Scientist: The target is bacterial mannose-6-phosphate isomerase: MKEKMKKSNFNEDIVKLAQKNDYFRRVLLTTELSQLVVMSIQPGEDIGEETHDGIDQILSIVSGAGAAMIEGVTSPVKAGSVVVVPAGTRHNFVNTGKEPLKLYTVYAPPDHKDDTVHRTKADALTDPNEQHEE

The starting nanobody, numbered sequentially along its chain, is: QVQLQESGGGLVQAGGSLRLSCKASGIVFRIKLMTWYRQAPGKERELVALILSSGSTGTVDSVKGRFTISRDNVQNTVYLEMNNLKPEDTAVYYCNARLRGSPDHYWGQGTQVTVSS

Co-folded model of the target and the binder:
């Protein structure tokens, strides 16, 4: 099916969706050129150090407190923070707070298989569709 | 339960170096994240550096290139190597630990670093 035919029907309260999400990662929408994802990072945990070749990522913090690690530089993030990670940039995000870190993120172009759900970080680490071996 | 003990602070001249230590005891195998914060007089406590159990590290921009965080898993000790110290680095430095899946923070009592001009 052509993903372009469905994008105009997605109009949601992204803050509410991110707040309600308890899964480590849940893909909400995939189009040809972008992908919207919500995440919940447990206290003291991180997303995992990554580099996305050919993919930009925009990450917006909805609630909680954390740190963005971008090419070895660390900056605090909080509700309302947005971090733009250009393609090829080594990055990670860490929950330094007491509450789950709730966020939504956009990949351009898509990074994950459509409809991907990872209930926990452990599930993400073992998902064969998330292996970066080339 | 985790207990943290900082050491290595003191008085040093600008341009000098210090090595802070944070020794962890108790259920240390559950520690996921170790962080150094600092608090200068009249200022908010601020993030300085962190190290994840994976070994990944980060430092804030104001200390990048001057401070290095590292860990000795045999001694359960995290270090903050501070070089080219400036008067602006004067603060009480606190070690913090986060356990896997816990909302709780574990803090040490802090160690004073004073950099004279």
């Amino acid at each position: 099916m052509k993903e372009k035919m469905k994008k105009s029907n997605f109009n949601e309260d992204i803050v509410k969706l991110a707040q309600k999400n308890d899964y480590f990662r849940r893909v909400l929408l995939t189009t040809e050129l972008s992908q919207l994802v919500v995440m919940s990072i447990q206290p003291g945990e991180d997303i995992g150090e990554e580099t996305h070749d050919g993919i930009d990522q925009i990450l917006s913090i909805v609630s909680g407190a954390g740190a963005a690690m971008i090419e070895g530089v660390t900056s605090p993030v909080k509700a309302g923070s947005v971090v733009v990670v250009p393609a090829g940039t080594r990055h990670n995000f860490v929950n330094t707070g007491k509450e789950p870190l709730k966020l939504y993120t956009v990949y351009a172009p898509p990074d994950h298989k459509d409809d991907t759900v990872h209930r926990t970080k452990a599930d993400a680490l073992t998902d064969p569709n998330e292996q970066h071996e080339e | 339960q985790v207990q943290l003990q900082e050491s290595g602070g003191g008085l040093v001249q600008a341009g000098g170096s210090l090595r802070l230590s944070c020794k962890a005891s108790g259920i240390v195998f559950r520690i996921k994240l170790m962080t150094w914060y600092r608090q200068a007089p009249g200022k908010e406590r601020e993030l300085v550096a962190l190290i994840l159990s994976s070994g990944s590290t980060g430092t804030v921009d104001s200390v990048k290139g001057r401070f290095t965080i590292s860990r000795d898993n045999v001694q359960n000790t995290v270090y903050l190597e501070m070089n080219n110290l400036k008067p602006e680095d004067t603060a009480v430095y606190y070690c913090n630990a986060r356990l896997r899946g816990s909302p709780d923070h574990y803090w040490g009592q802090g160690t004073q670093v004073t950099v004279s001009s």

Colleague: All the structures and binding outcomes here are computed predictions, not measurements.

Scientist: In the first round, would R98D with S102Y make the binder hold the target more firmly?

Colleague: No, it is predicted to hold about as firmly, so the starting design remains the incumbent. Binder Arg98 hydrogen-bonds to the backbone of target Thr96 and Gly97. Aspartate loses those bonds but still rests against target Gly44, while binder Tyr102 finds no lasting partner. Elsewhere, binder His105 gains a bond to target Gly97, and binder Lys32 loses its salt bridge to target Asp46. Gains and losses may cancel.

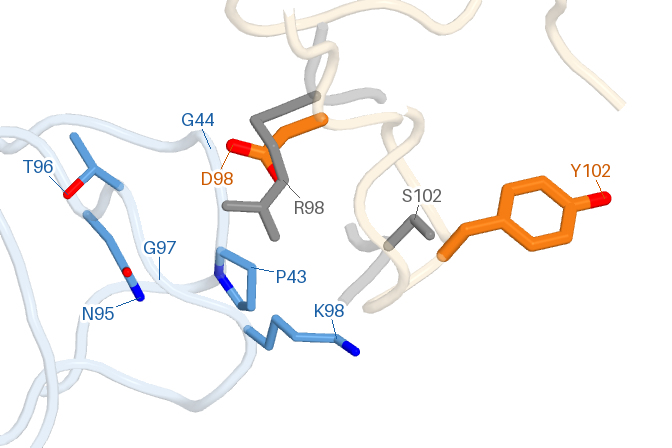
R98D and S102Y near target Pro43, Gly44, Thr96 and Gly97, with old side chains gray, new ones orange and target residues blue. In every panel, a dashed line is a polar contact in that particular model; the text follows the consensus of the predictions, so the two can differ.

Scientist: How would you sort L50Y with L52I: stronger binder, weaker binder or no change?

Colleague: A much weaker binder, by prediction. In the incumbent, Leu50 lies against target Met69, and Leu52 against target Asp46 and Val94. The variant cannot be placed reliably, so its contacts offer no explanation.

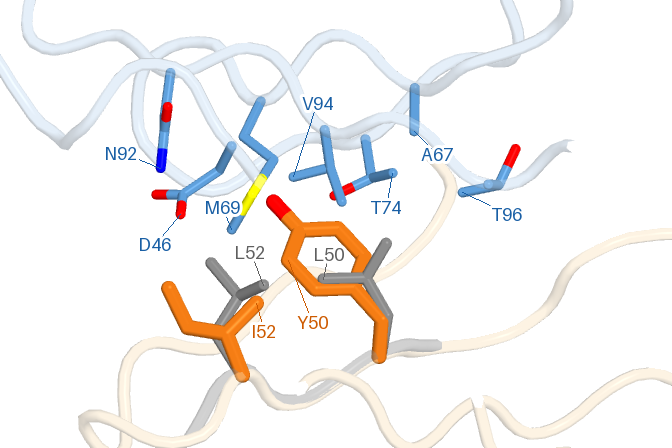
L50Y and L52I laid onto the earlier design's pose, near target Asp46, Met69 and Val94.

Scientist: True or false: P103V strengthens binding.

Colleague: False; predicted binding gets weaker. Binder Pro103 only grazes target Pro43 and Lys98, and the valine variant has no dependable placement. Proline's ring restricts the backbone, so it may help shape the CDR3 loop.

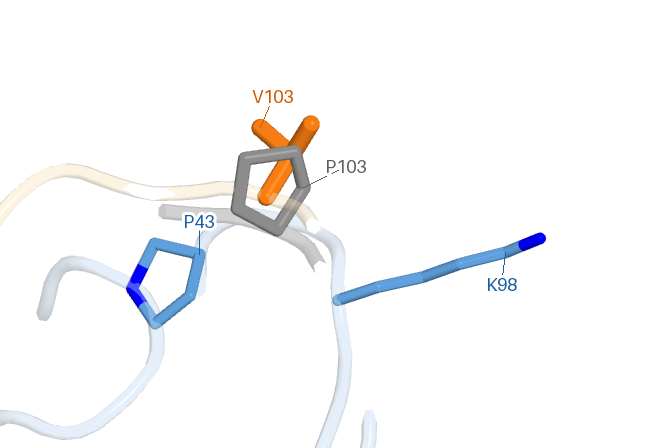
P103V beside target Pro43 and Lys98.

Scientist: Would you expect G58L with G101R to destabilise the complex?

Colleague: Yes, it is predicted to be greatly destabilised. Binder Gly58 brushes target Met69, Gly72 and Thr74, and binder Gly101 brushes target Pro43. How the variant would sit is uncertain. Glycine allows close approaches and unusual backbone angles, which either site might need.

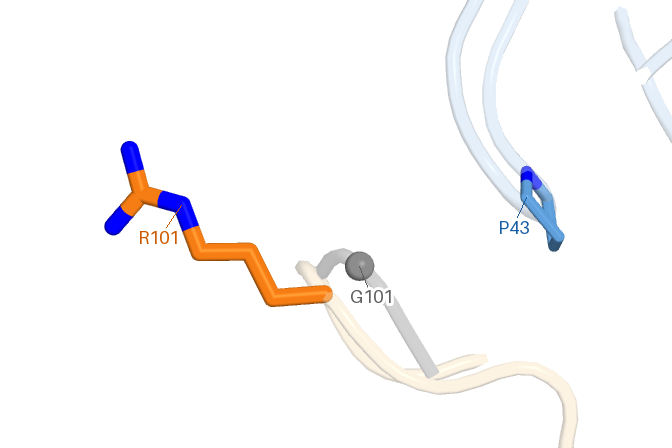
G101R laid onto the earlier design's pose, near target Pro43.

Scientist: With S56E and H105Q, would the binder hold on more firmly?

Colleague: Yes, more firmly in the predictions, and this becomes the incumbent. In CDR2, Ser56 hardly reaches target Glu49 and Met69. The longer glutamate lies against both and hydrogen-bonds to target Asn92, which may outweigh repulsion from the target's nearby Asp46 and Glu49. Binder His105 rests on target Lys98, whereas glutamine only skims that residue and Thr96. Neither substitution can be credited alone.

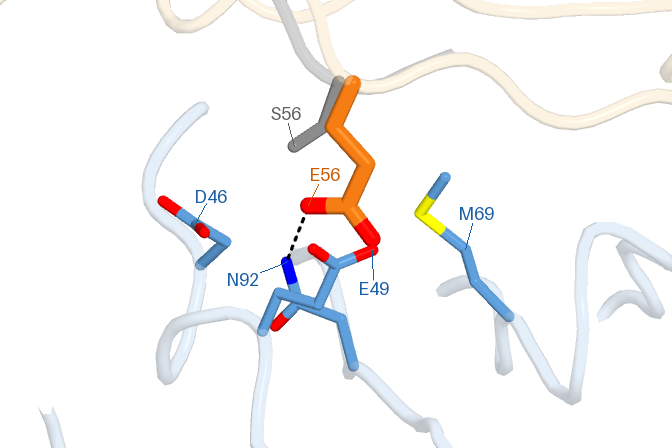
S56E among target Asp46, Glu49, Met69 and Asn92.

Scientist: Which bin for T57A with R98I: stronger, weaker or unchanged?

Colleague: Much stronger, as modelled, and both substitutions carry forward. Binder position 57 meets the target only faintly before and after. At binder position 98, isoleucine gives up arginine's hydrogen bonds and settles against target Pro43, Gly44 and Thr96. Binder Leu33 also gains contact with the latter two. A compact nonpolar side chain plausibly suits the proline ring and threonine methyl group, though the alanine may contribute.

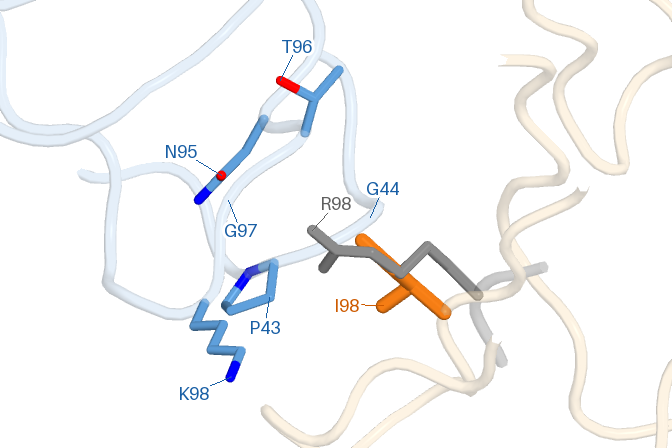
R98I beside target Pro43, Gly44 and Thr96.

Scientist: True or false: K32L strengthens binding.

Colleague: True, predicted binding improves, and Leu32 joins the incumbent. At this CDR1 position, both lysine and leucine rest on target Gly44, so the contacts don't explain the gain. Lysine has no salt bridge by this stage, and removing an unpaired charge may lower the cost of shedding water.

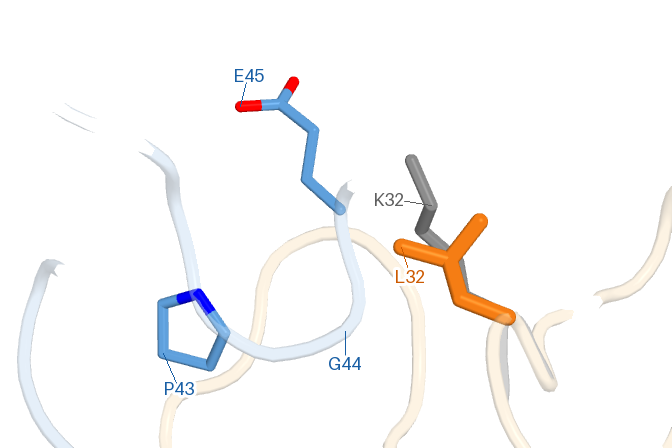
K32L beside target Pro43, Gly44 and Glu45.

Scientist: Would you expect I98R to destabilise the complex?

Colleague: Yes, the complex is expected to be less stable, so Ile98 stays. Arginine recovers its hydrogen bonds to the backbone of target Thr96 and Gly97, but binder Gln105, which bonds to those same residues in the incumbent, loses them, along with its contact with target Lys98. This round isolates position 98 and suggests that isoleucine covers the surface while leaving the polar partners to glutamine.

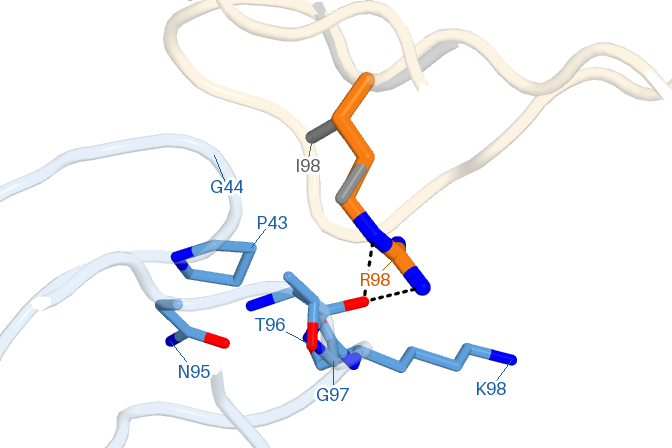
I98R near target Pro43, Gly44, Thr96, Gly97 and Lys98.

Scientist: Given L50W, would the binder grip more firmly?

Colleague: No, its predicted grip is far weaker. Binder Leu50 sits against target Met69, Thr74 and Val94. Tryptophan keeps these, reaches target Ala67 and hydrogen-bonds to Thr74, yet binder Leu33 loses target Gly44, Val94 and Thr96. The bulky ring may gain local contact by wedging a neighbouring patch apart.

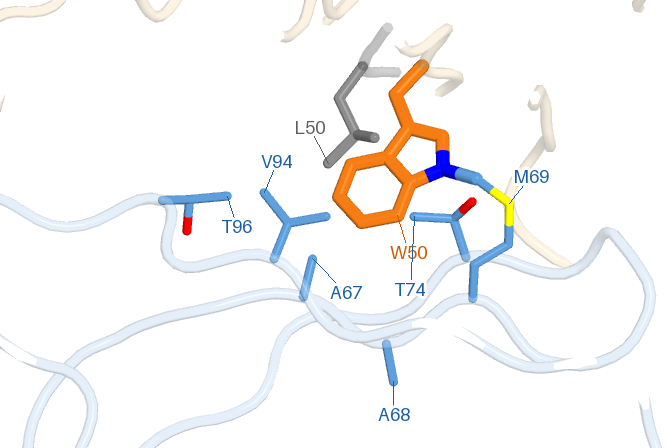
L50W among target Ala67, Met69, Thr74 and Val94.

Scientist: Sort L52Q for me: stronger, weaker or no change?

Colleague: A weaker binder, by prediction. Binder Leu52 touches target Asp46 and Val94. Glutamine adds a hydrogen bond to the aspartate but leaves the valine, and binder Leu50 loses target Thr74. The polar bond apparently fails to repay the lost nonpolar contact.

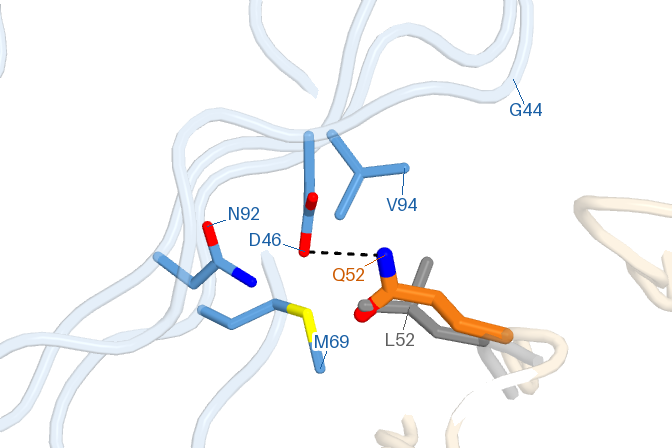
L52Q near target Asp46 and Val94.

Scientist: True or false: L50V with L52K strengthens binding.

Colleague: False; computed binding gets much weaker. The shorter valine keeps target Met69 but no longer reaches Thr74 or Val94. Lysine forms a salt bridge with target Asp46, but it too leaves Val94. Uncovering that hydrophobic side chain probably costs more than the charge pair returns.

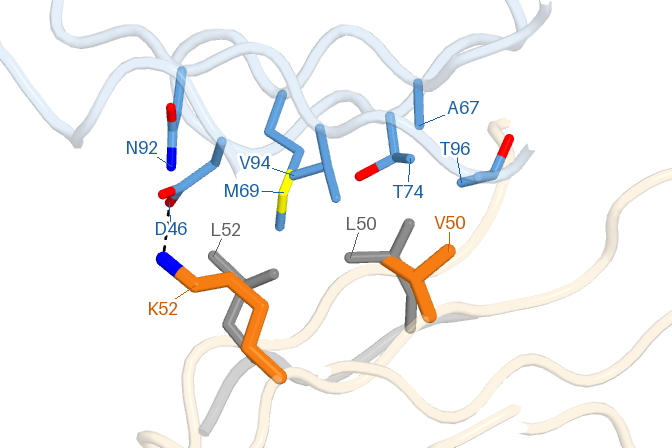
L50V and L52K near target Asp46, Met69, Thr74 and Val94.

Scientist: Should L32Q with I98N destabilise the complex?

Colleague: Yes, the modelled complex is less stable. Binder Gln32 only grazes target Gly44, where leucine sits against it. Binder Asn98 keeps Gly44 and bonds to the backbone of target Gly97, but loses isoleucine's contacts with target Pro43 and Thr96. Reduced nonpolar contact at either position could be responsible.

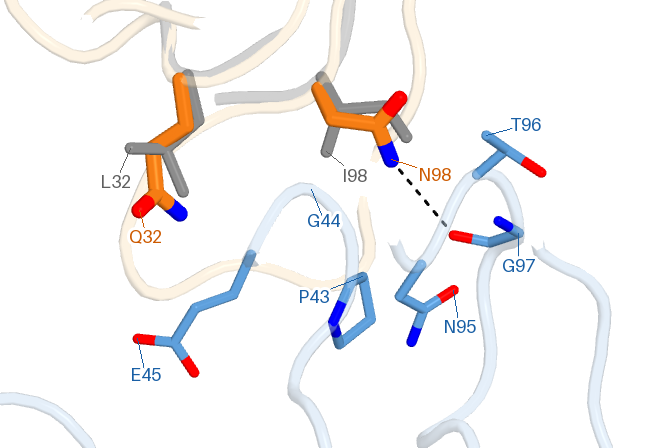
L32Q and I98N near target Pro43, Gly44, Thr96 and Gly97.

Scientist: Would a binder carrying L32S and L99M hold on more firmly?

Colleague: No, about as firmly as before in the predictions, and the incumbent stays. Serine loses leucine's contact with target Gly44, while binder position 99 goes from no steady contact to brushing target Pro43. Nearby, binder Arg100 meets target Glu45, and binder Gly101 forms a backbone hydrogen bond with Pro43. These may compensate, or leucine itself may not be essential at 32.

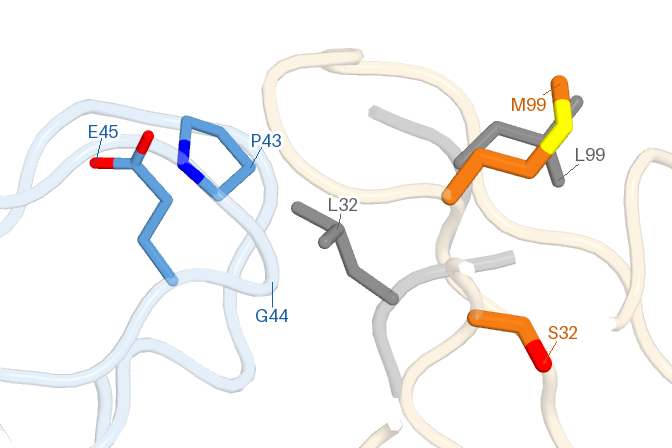
L32S and L99M near target Pro43, Gly44 and Glu45.

Scientist: Where does L50F belong: stronger, weaker or unchanged?

Colleague: Weaker, as computed. Phenylalanine keeps leucine's partners and adds target Ala67. However, binder Glu56 loses its close fit against target Glu49 and Asn92, and binder Thr59 loses its backbone hydrogen bond with target Thr74. As with tryptophan, making room for a ring seems to disturb other contacts.

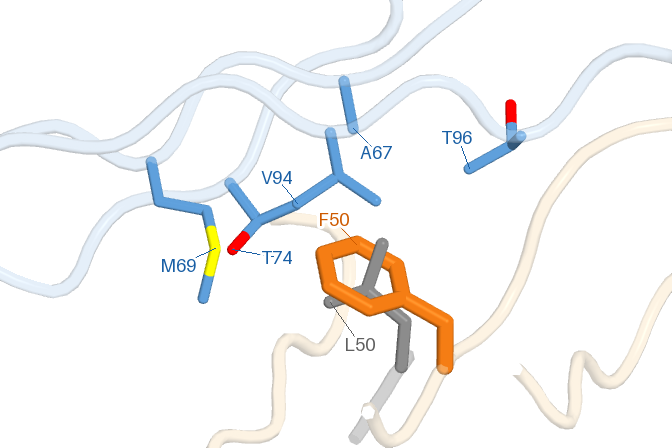
L50F among target Ala67, Met69, Thr74 and Val94.

Scientist: True or false: L32T with I98W strengthens binding.

Colleague: False; predicted binding falls sharply. Binder Thr32 has no lasting contact to replace leucine's with target Gly44. Tryptophan covers isoleucine's partners, extends to target Gly97 and Lys98, and bonds to the backbone of target Thr96. Binder Gln105 loses its bonds to that loop, as it does beside arginine. Crowding is a plausible cause, though the substitutions aren't separated.

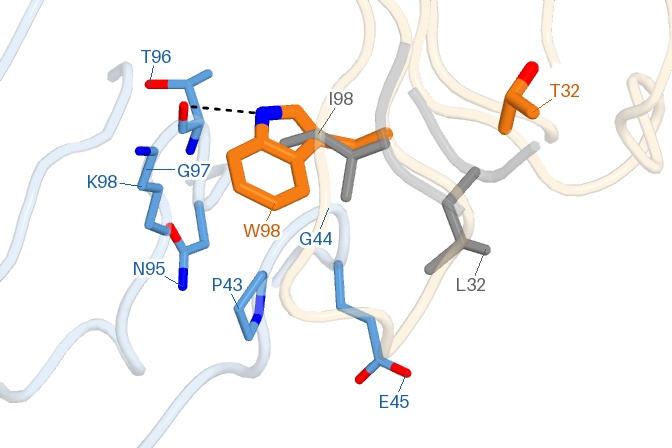
L32T and I98W near target Pro43, Gly44, Thr96, Gly97 and Lys98.

Scientist: Would you expect L33Y with A57P to destabilise the complex?

Colleague: Yes, a large loss of stability is predicted. Tyrosine keeps leucine's contacts with target Val94 and Thr96 and bonds to the backbone of target Asn95, but leaves Gly44. Proline, like alanine, only skims the target. Binder Leu50 loses target Thr74, and binder Leu52 loses Val94, so the larger ring or the stiffer backbone may be shifting CDR2.

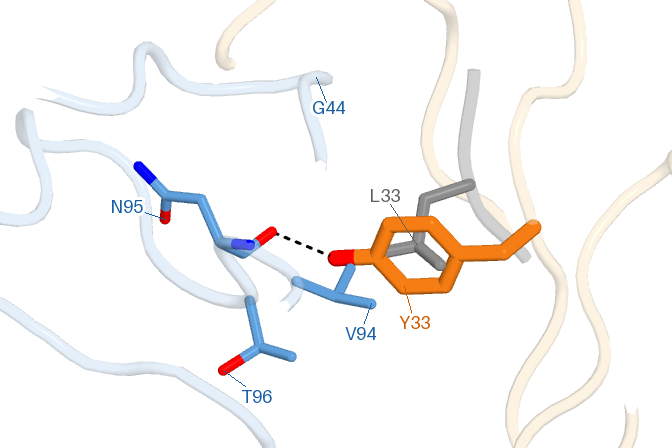
L33Y near target Gly44, Val94, Asn95 and Thr96.

Scientist: With L52R and A57W, would the binder hold the target more firmly?

Colleague: No, far less firmly, as modelled. Arginine keeps leucine's contacts with target Asp46 and Val94 and forms a salt bridge with the aspartate, but brings its positive charge near target Lys121. Tryptophan, like alanine, merely brushes target Met69, and binder Glu56 loses its contact with target Glu49. Repulsion, burial of a charge or added bulk could each contribute.

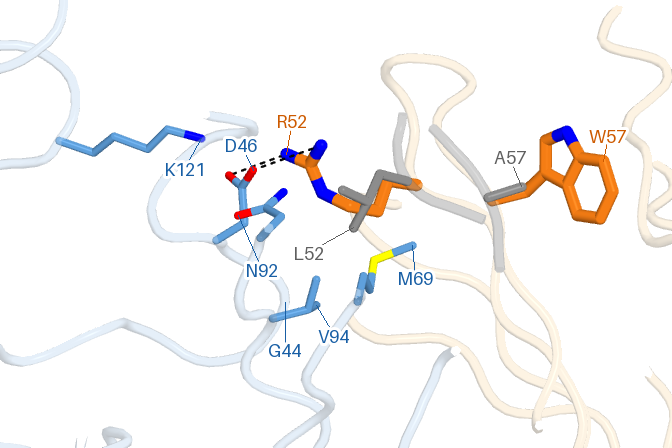
L52R and A57W near target Asp46, Met69, Val94 and Lys121.

Scientist: Which design comes out best overall?

Colleague: The incumbent carrying K32L, S56E, T57A, R98I and H105Q. It has a confidently modelled interface and is predicted to bind far better than the start: QVQLQESGGGLVQAGGSLRLSCKASGIVFRILLMTWYRQAPGKERELVALILSSGEAGTVDSVKGRFTISRDNVQNTVYLEMNNLKPEDTAVYYCNAILRGSPDQYWGQGTQVTVSS

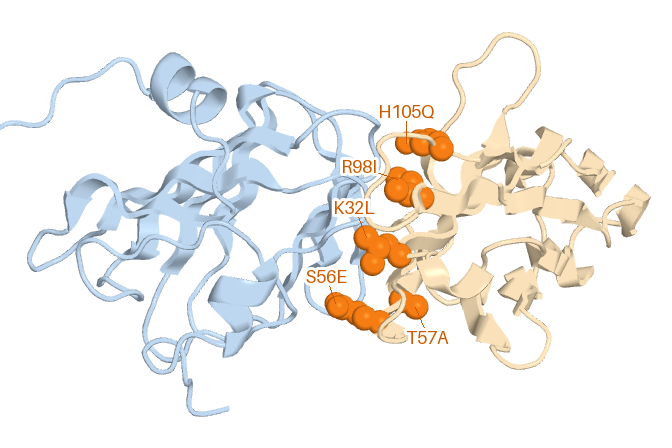
The whole final complex, with the target pale blue, the binder pale orange and side chains that differ from the start as orange spheres.

Scientist: So what does this target want from a binder?

Colleague: The predictions favor medium-sized aliphatic side chains at the heart of the interface. Binder Leu33, Leu50 and Leu52 gather around Val94 on a target strand, with Leu50 also covering target Met69 and Thr74. Binder Ile98 fits against the target loops at Pro43, Gly44 and Thr96. At binder position 32, leucine does better than lysine, although serine is tolerated alongside L99M.

Around that core, the favored design has polar links: binder Glu56 to target Asn92, binder Gln105 to the backbone of target Thr96 and Gly97, and binder Thr59, backbone to backbone, with target Thr74. The binder's framework residues Asp61 and Lys64 rest against target Val73.

The predictions argue against aromatic rings at binder position 50, glutamine at 52, arginine at 98 and valine in place of Pro103. With less certainty, because the substitutions come in pairs, they also disfavor positive charge at 52, a shorter side chain at 50, large rings at 33 or 98, and replacing the glycines at 58 and 101. Above all, they favor keeping the nonpolar patches seated together over adding a hydrogen bond or salt bridge that disturbs them.